The target is ribosome-binding factor A from Actinomycetota.

Target sequence: MADSPTVEHFSQSNPAGPGQGDVAALLRRVADSLDELGDVQVQDVVFGSAVTAGEDDLHVTVYFHREPRRR

Starting nanobody, numbered sequentially along the chain: QVQLVESGGGVVQPGRSLRLSCAASGSTSSIISMGWYRQAPGKQRELVASILSRTGRTNYADSVKGRFTISRDNSKNTMYLQMNSLKPEDTAVYYCYAEAWDYVSRGYYLVPEYWGQGTQVTVSS

Folding the sequences together gives this model.
């Protein structure tokens, strides 16, 4: 029998203003958020960008599930 | 939905110490990280130090390594910045900040930032 864990996701961006378009900084923030989630299993990491009012709107979306390994 | 209140700023002589405090309230269990930024007159705001809520991992700007120590008292939802060996170039407004989970809908989260009002630190003879 197969288990199908519930998939959750979060999206994160840099704050508006100076450094909003800094991809490396955004990735570091996402890595910190992943560390803080704890023992989760990541399924996908999706980078997106759009231009809104002439500025880059960068975001990273992480899809994951929380269920621990079965014991 | 996190509120942050800083305290502990002041005027001190070079070589002395100060401890800043940042009290968090509201949805504090959702905090991912807390930290300190500073902004001196005519300069851009810069990260000084940060600490992760669950792992406790710290990060420091090169200019403060070995002199400043960030810590957190989880029982009081309070973060501290111990600033030793202060120099005139540490003069700035210091801002507490936090990042926290914001639950949008079932299984979907954002990670907004929250900021305190700032506290002045002046290091002068």
């Amino acid at each position: 029998m197969a288990d199908s864990p519930t998939v959750e996701h979060f999206s994160q961006s840099n704050p508006a203003g100076p450094g909003q378009g800094d991809v490396a900084a955004l990735l570091r923030r996402v890595a910190d958020s992943l560390d803080e989630l704890g023992d989760v299993q990541v399924q996908d990491v999706v980078f997106g960008s759009a231009v809104t009012a002439g500025e880059d709107d960068l975001h990273v979306t992480v899809y994951f599930h929380r269920e621990p390994r079965r014991r | 939905q996190v509120q942050l209140v800083e305290s502990g700023g002041g005027v001190v002589q070079p070589g002395r110490s100060l401890r800043l405090s940042c009290a968090a309230s509201g949805s504090t269990s959702s905090i991912i990280s807390m930290g300190w930024y500073r902004q001196a007159p005519g300069k851009q705001r810069e990260l000084v130090a940060s600490i992760l809520s669950r792992t406790g991992r710290t990060n420091y700007a090169d200019s403060v390594k070995g002199r400043f120590t960030i810590s957190r008292d989880n029982s009081k939802n309070t973060m501290y910045l111990q600033m030793n060996s202060l120099k005139p170039e540490d003069t700035a407004v210091y801002y507490c900040y936090a990042e926290a989970w914001d639950y949008v809908s079932r299984g979907y989260y954002l990670v907004p930032e929250y900021w305190g009002q700032g506290t002045q630190v002046t290091v002068s003879s």

All structures and effects on binding described here were predicted by computation, and none was measured.

The first design, L52R+R54N in the nanobody's CDR2, was far less likely to bind than the starting sequence, by the model. L52 had rested against target D32 and E36, while R54 had hydrogen-bonded to the backbone of target D35 and E36. The variant could not be placed reliably, so moving the positive charge two positions apparently did not replace those interactions.

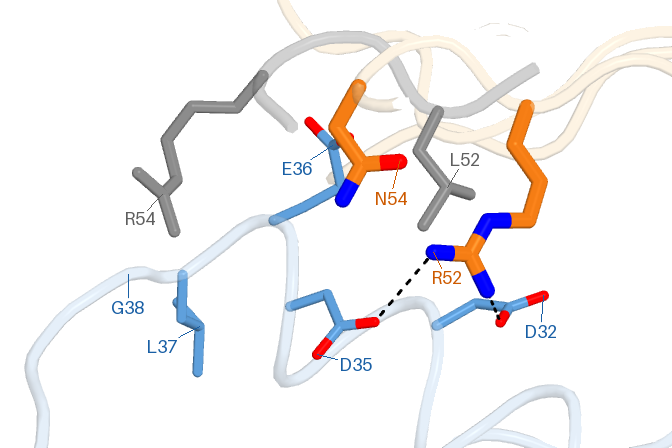
L52R+R54N near target D32, D35 and E36, with old side chains gray, new ones orange and target residues blue. The close-ups each come from a single predicted structure, whose polar contacts are dashed; the text counts only contacts that most of the models share.

E99R+Y109L, in CDR3 of the starting nanobody, gave a large predicted loss. E99 had formed a salt bridge with target R29, and Y109 had packed on target E8 and F10 and hydrogen-bonded to E8 and R66. No dependable complex emerged. Arginine facing arginine could repel, and leucine lacks tyrosine's ring and hydroxyl, but the two effects were not separated.

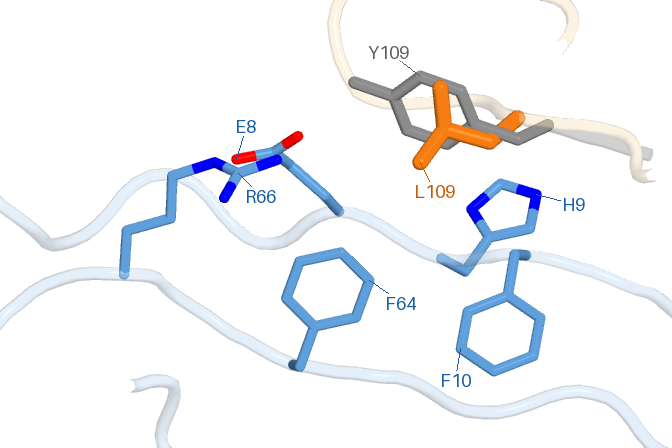
Y109L beside target E8, H9, F10 and R66.

R54D alone was predicted to be strongly deleterious. Its binding mode was uncertain, but the chemistry suggests a cause: arginine had donated hydrogen bonds to the backbone at the acidic end of a target helix. Aspartate cannot donate them and would bring negative charge toward target D35 and E36.

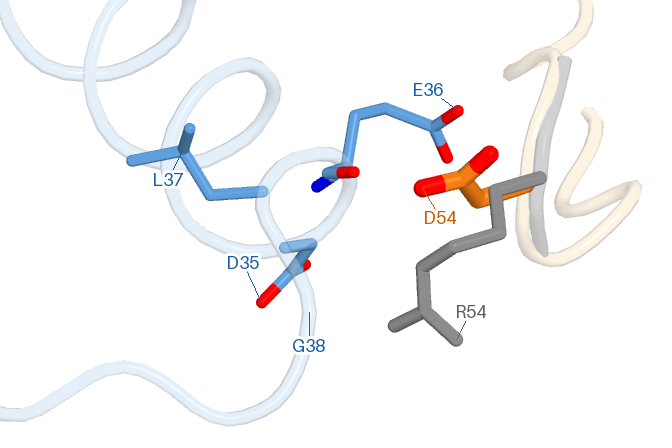
R54D laid onto the earlier design's pose, near target D35, E36, L37 and G38.

With I32S+W101N, the model made binding much less likely. I32 in CDR1 had touched target E36, and W101 in CDR3 had lain against target F10, S33 and L37. Both replacements were smaller and polar, and the loss of nonpolar surface may explain why no convincing pose was found.

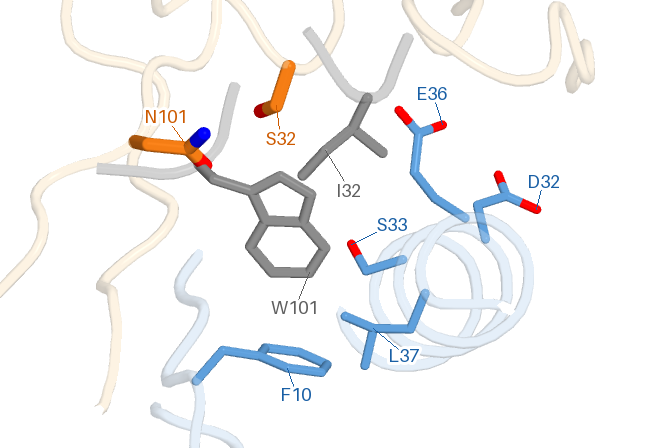
I32S+W101N near target F10, S33, E36 and L37.

V111L+E113L produced a predicted loss. L111 kept valine's contact with target Q12, reached F10 and made a backbone hydrogen bond to S11. L113 still touched target P15 but could not keep glutamate's salt bridge to R29. Elsewhere, W101 lost contact with target S33, and Y109 its bond to target R66. The added packing apparently did not offset these changes.

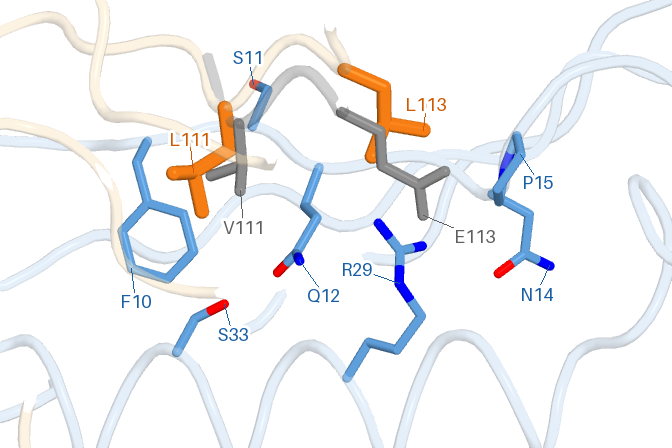
V111L+E113L among target F10, Q12, P15 and R29.

A large predicted loss followed S53K+W101H. The nanobody's S53 had bonded to target E36 through its backbone, an interaction lysine could in principle retain. Histidine offers less surface than tryptophan to target F10 and L37, but without a trustworthy pose neither substitution could be singled out.

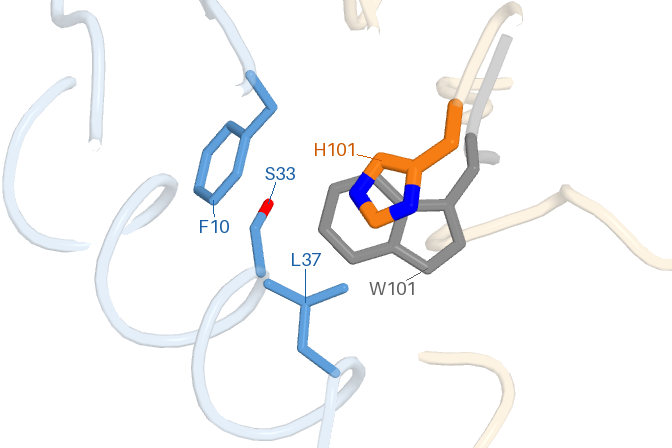
W101H beside target F10, S33 and L37.

I32Y+Y109M was predicted to be strongly deleterious, and its placement was unresolved. It put a bulky ring where isoleucine had met target E36, and a flexible chain where tyrosine had covered target E8 and F10. Either change in shape might have disturbed the fit.

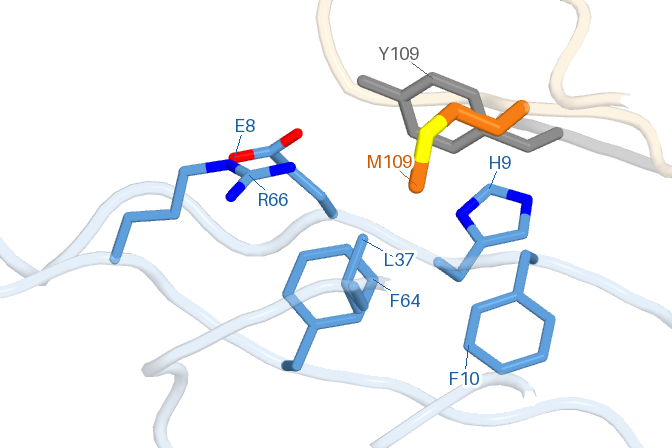
Y109M near target E8, H9 and F10.

The model rated T55R+E99Q+Y109K less likely to bind and gave it no reliable pose. The substitutions removed the T55 hydroxyl near target E36, the charge that paired E99 with target R29, and the Y109 ring beside target F10. Adding positive charge near acidic target residues was not enough in this combination.

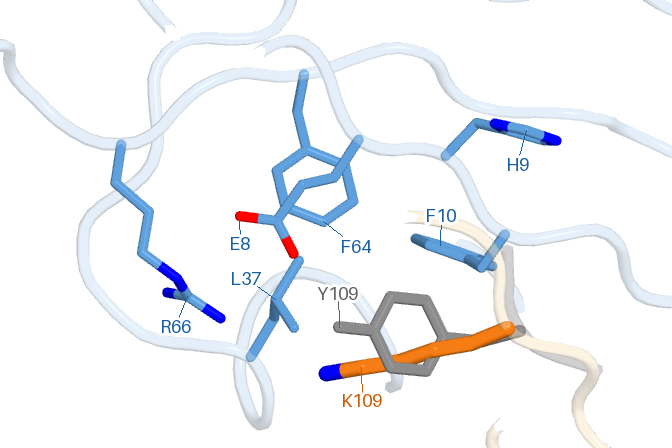
Y109K near target E8, F10 and R66.

For R54T+R57L, the predicted loss was large. Besides the backbone bonds made by R54, the starting nanobody had salt bridges from R57 to target D32 and D35. The variant's pose was uncertain, plausibly because neither short, neutral replacement could serve this acidic surface as arginine had.

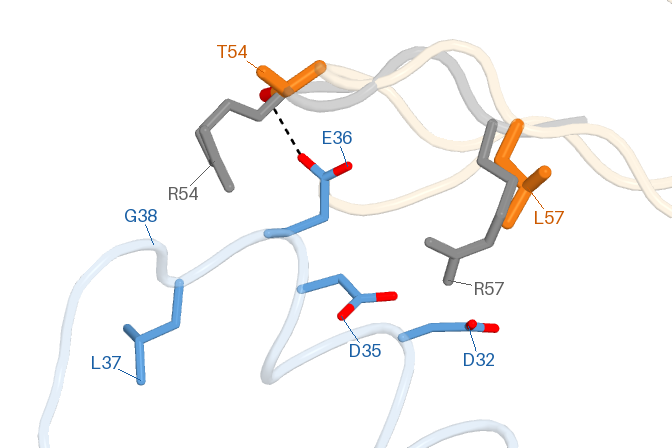
R54T+R57L beside target D32, D35 and E36.

L52H+S53K+R54N was also far less likely to bind, by the model. It changed three consecutive nanobody residues that had all contacted target E36, and yielded no credible complex. The neighboring lysine apparently could not stand in for R54, although the other changes may have contributed.

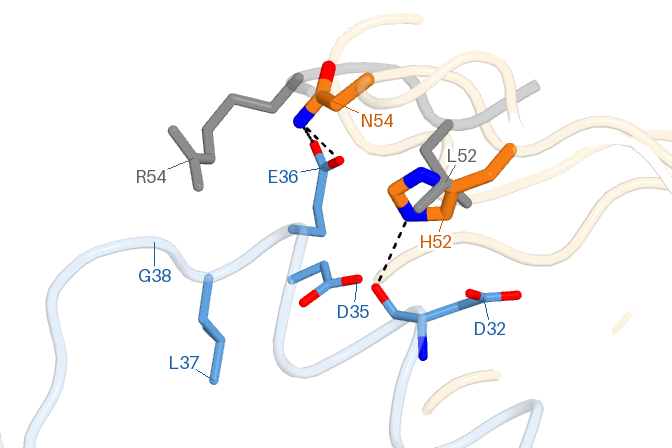
L52H and R54N near target D32, D35 and E36.

I32F+R54K+R57I brought a large predicted loss, again with no settled pose. Lysine kept the charge at nanobody position 54, though not arginine's broad array of hydrogen-bond donors. The design also enlarged the residue against target E36 and gave up the salt bridges to target D32 and D35, so it was no clean test of lysine.

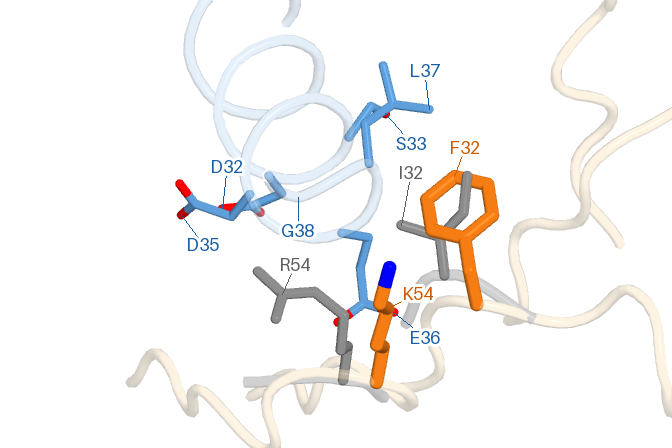
I32F and R54K near target S33, D35 and E36.

L52Y+P112N was predicted to be beneficial and replaced the starting sequence as the best design so far. Y52 preserved leucine's packing on target D32 and E36 and added a hydrogen bond to D32. Nanobody position 112 had no consistent target contact before or after, which suggests, without proving, that tyrosine supplied the gain. Y109 lost its hydrogen bonds to target E8 and R66, so these appeared dispensable.

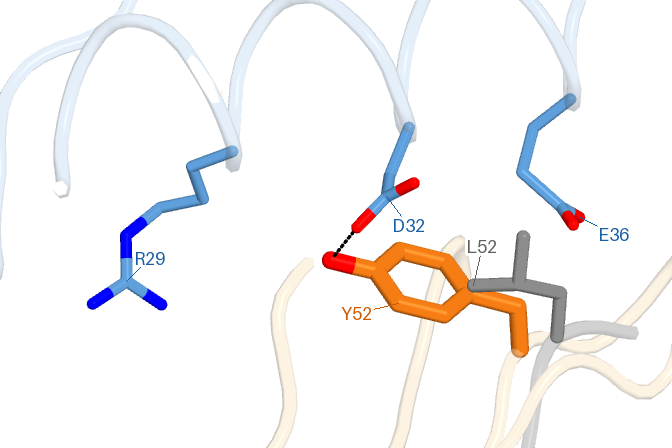
L52Y beside target R29, D32 and E36.

Adding S53D+Y103S+Y108G gave a predicted gain, and all three were carried forward. D53 kept the backbone bond to target E36 despite bringing like charges together. Nanobody position 103 remained without a lasting contact, and G108 only grazed target H9, on which tyrosine had packed. I32 gained contact with target S33, and R54 gained a hydrogen bond to the backbone of target E36. The substituted residues' own contacts did not explain the improvement.

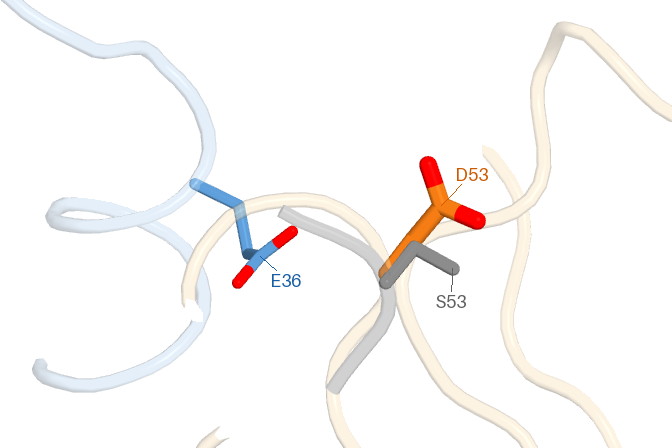
S53D next to target E36.

E113H made that design more likely to bind, by the model, and became part of the best design so far. By this stage E113 touched target P15 but no longer bridged to R29. Histidine kept the proline contact and added a hydrogen bond to the backbone of target S13. Framework R45 also came to lie against target P18, and the nanobody's Y97 bonded to target R29. A ring that both packs and hydrogen-bonds seemed well suited to this target loop.

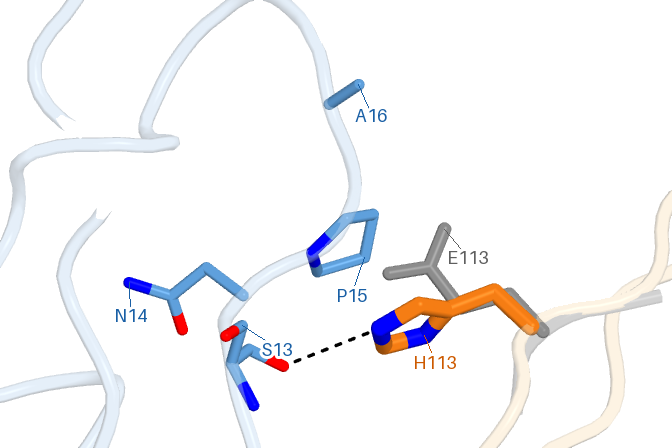
E113H beside target S13, N14, P15 and A16.

D53N+G108S+V111Y was predicted to be deleterious relative to the E113H design and was not kept. N53 removed the like-charge pairing with target E36, S108 hydrogen-bonded to target H9, and Y111 reached target F10. However, the nanobody's Y37 lost its bond to target R29, E99 stopped packing on that arginine, and I32 left target S33. These losses may have outweighed the new contacts, there and elsewhere.

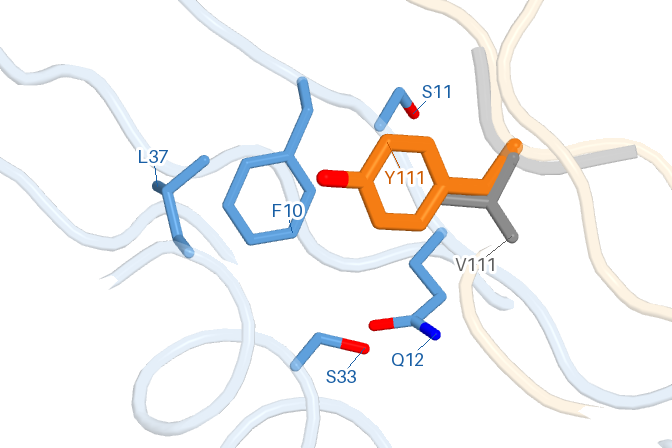
V111Y among target F10, S11, Q12 and L37.

Y52N+R57W+Y109F, also made on the E113H design, gave a large predicted loss. F109 retained tyrosine's backbone bonds to target H9 and S11 and its packing on F10. N52 bonded to target D32 but no longer packed on D32 and E36, while W57 lost both salt bridges and found no stable contact. D53 also lost its backbone bond to target E36. The damage therefore probably came from CDR2.

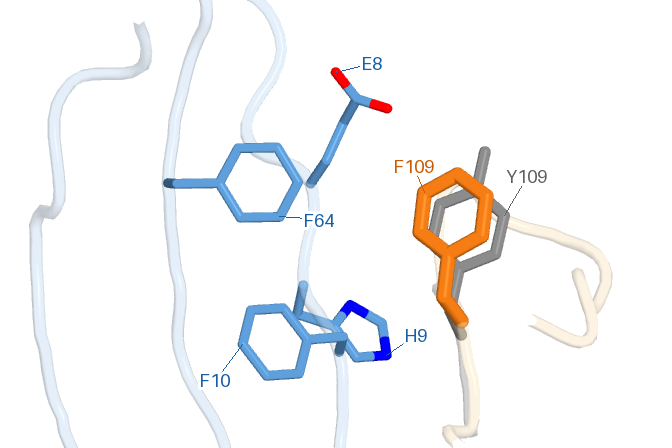
Y109F beside target E8, H9 and F10.

The best design overall carried L52Y+S53D+Y103S+Y108G+P112N+E113H. By the model, it was far more likely to bind than the starting nanobody, and its interface was predicted with confidence.

Final sequence: QVQLVESGGGVVQPGRSLRLSCAASGSTSSIISMGWYRQAPGKQRELVASIYDRTGRTNYADSVKGRFTISRDNSKNTMYLQMNSLKPEDTAVYYCYAEAWDSVSRGGYLVNHYWGQGTQVTVSS

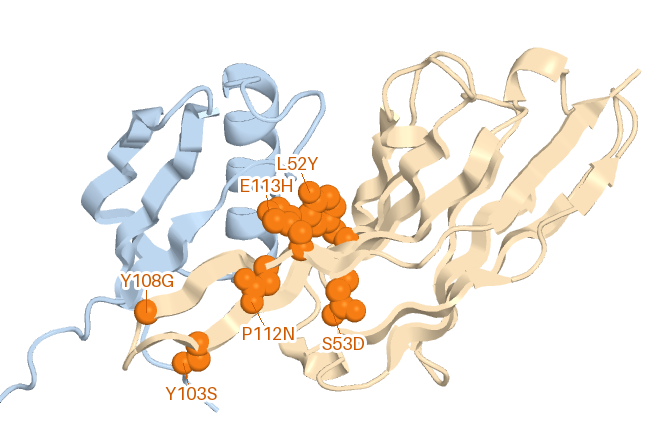
The final complex, with the target pale blue, the nanobody pale orange and the side chains changed from the start as orange spheres.

On the target's acidic helix, the predictions favor arginines at nanobody positions 54 and 57, the first bonding to the backbone of target D35 and E36 and the second pairing with D32 and D35. They also favor tyrosine packing at 52, with I32 and T55 retained near target E36. Along the target's strand, the preferred CDR3 makes backbone bonds to H9 and S11 through positions 107, 109 and 111, and presents aromatic rings to F10 from 101 and 109. Target R29 is best met by the nanobody's E99, Y37 and Y97, and the target loop around P15 by histidine at 113.

The predictions disfavor aspartate at nanobody position 54, although it was tolerated at 53, where the contact runs through the backbone. Designs that replaced either arginine, shrank W101, removed the charge of E99 or enlarged I32 or V111 all ranked lower. Apart from R54D, those substitutions were tested only in combination, so each is a caution rather than a rule.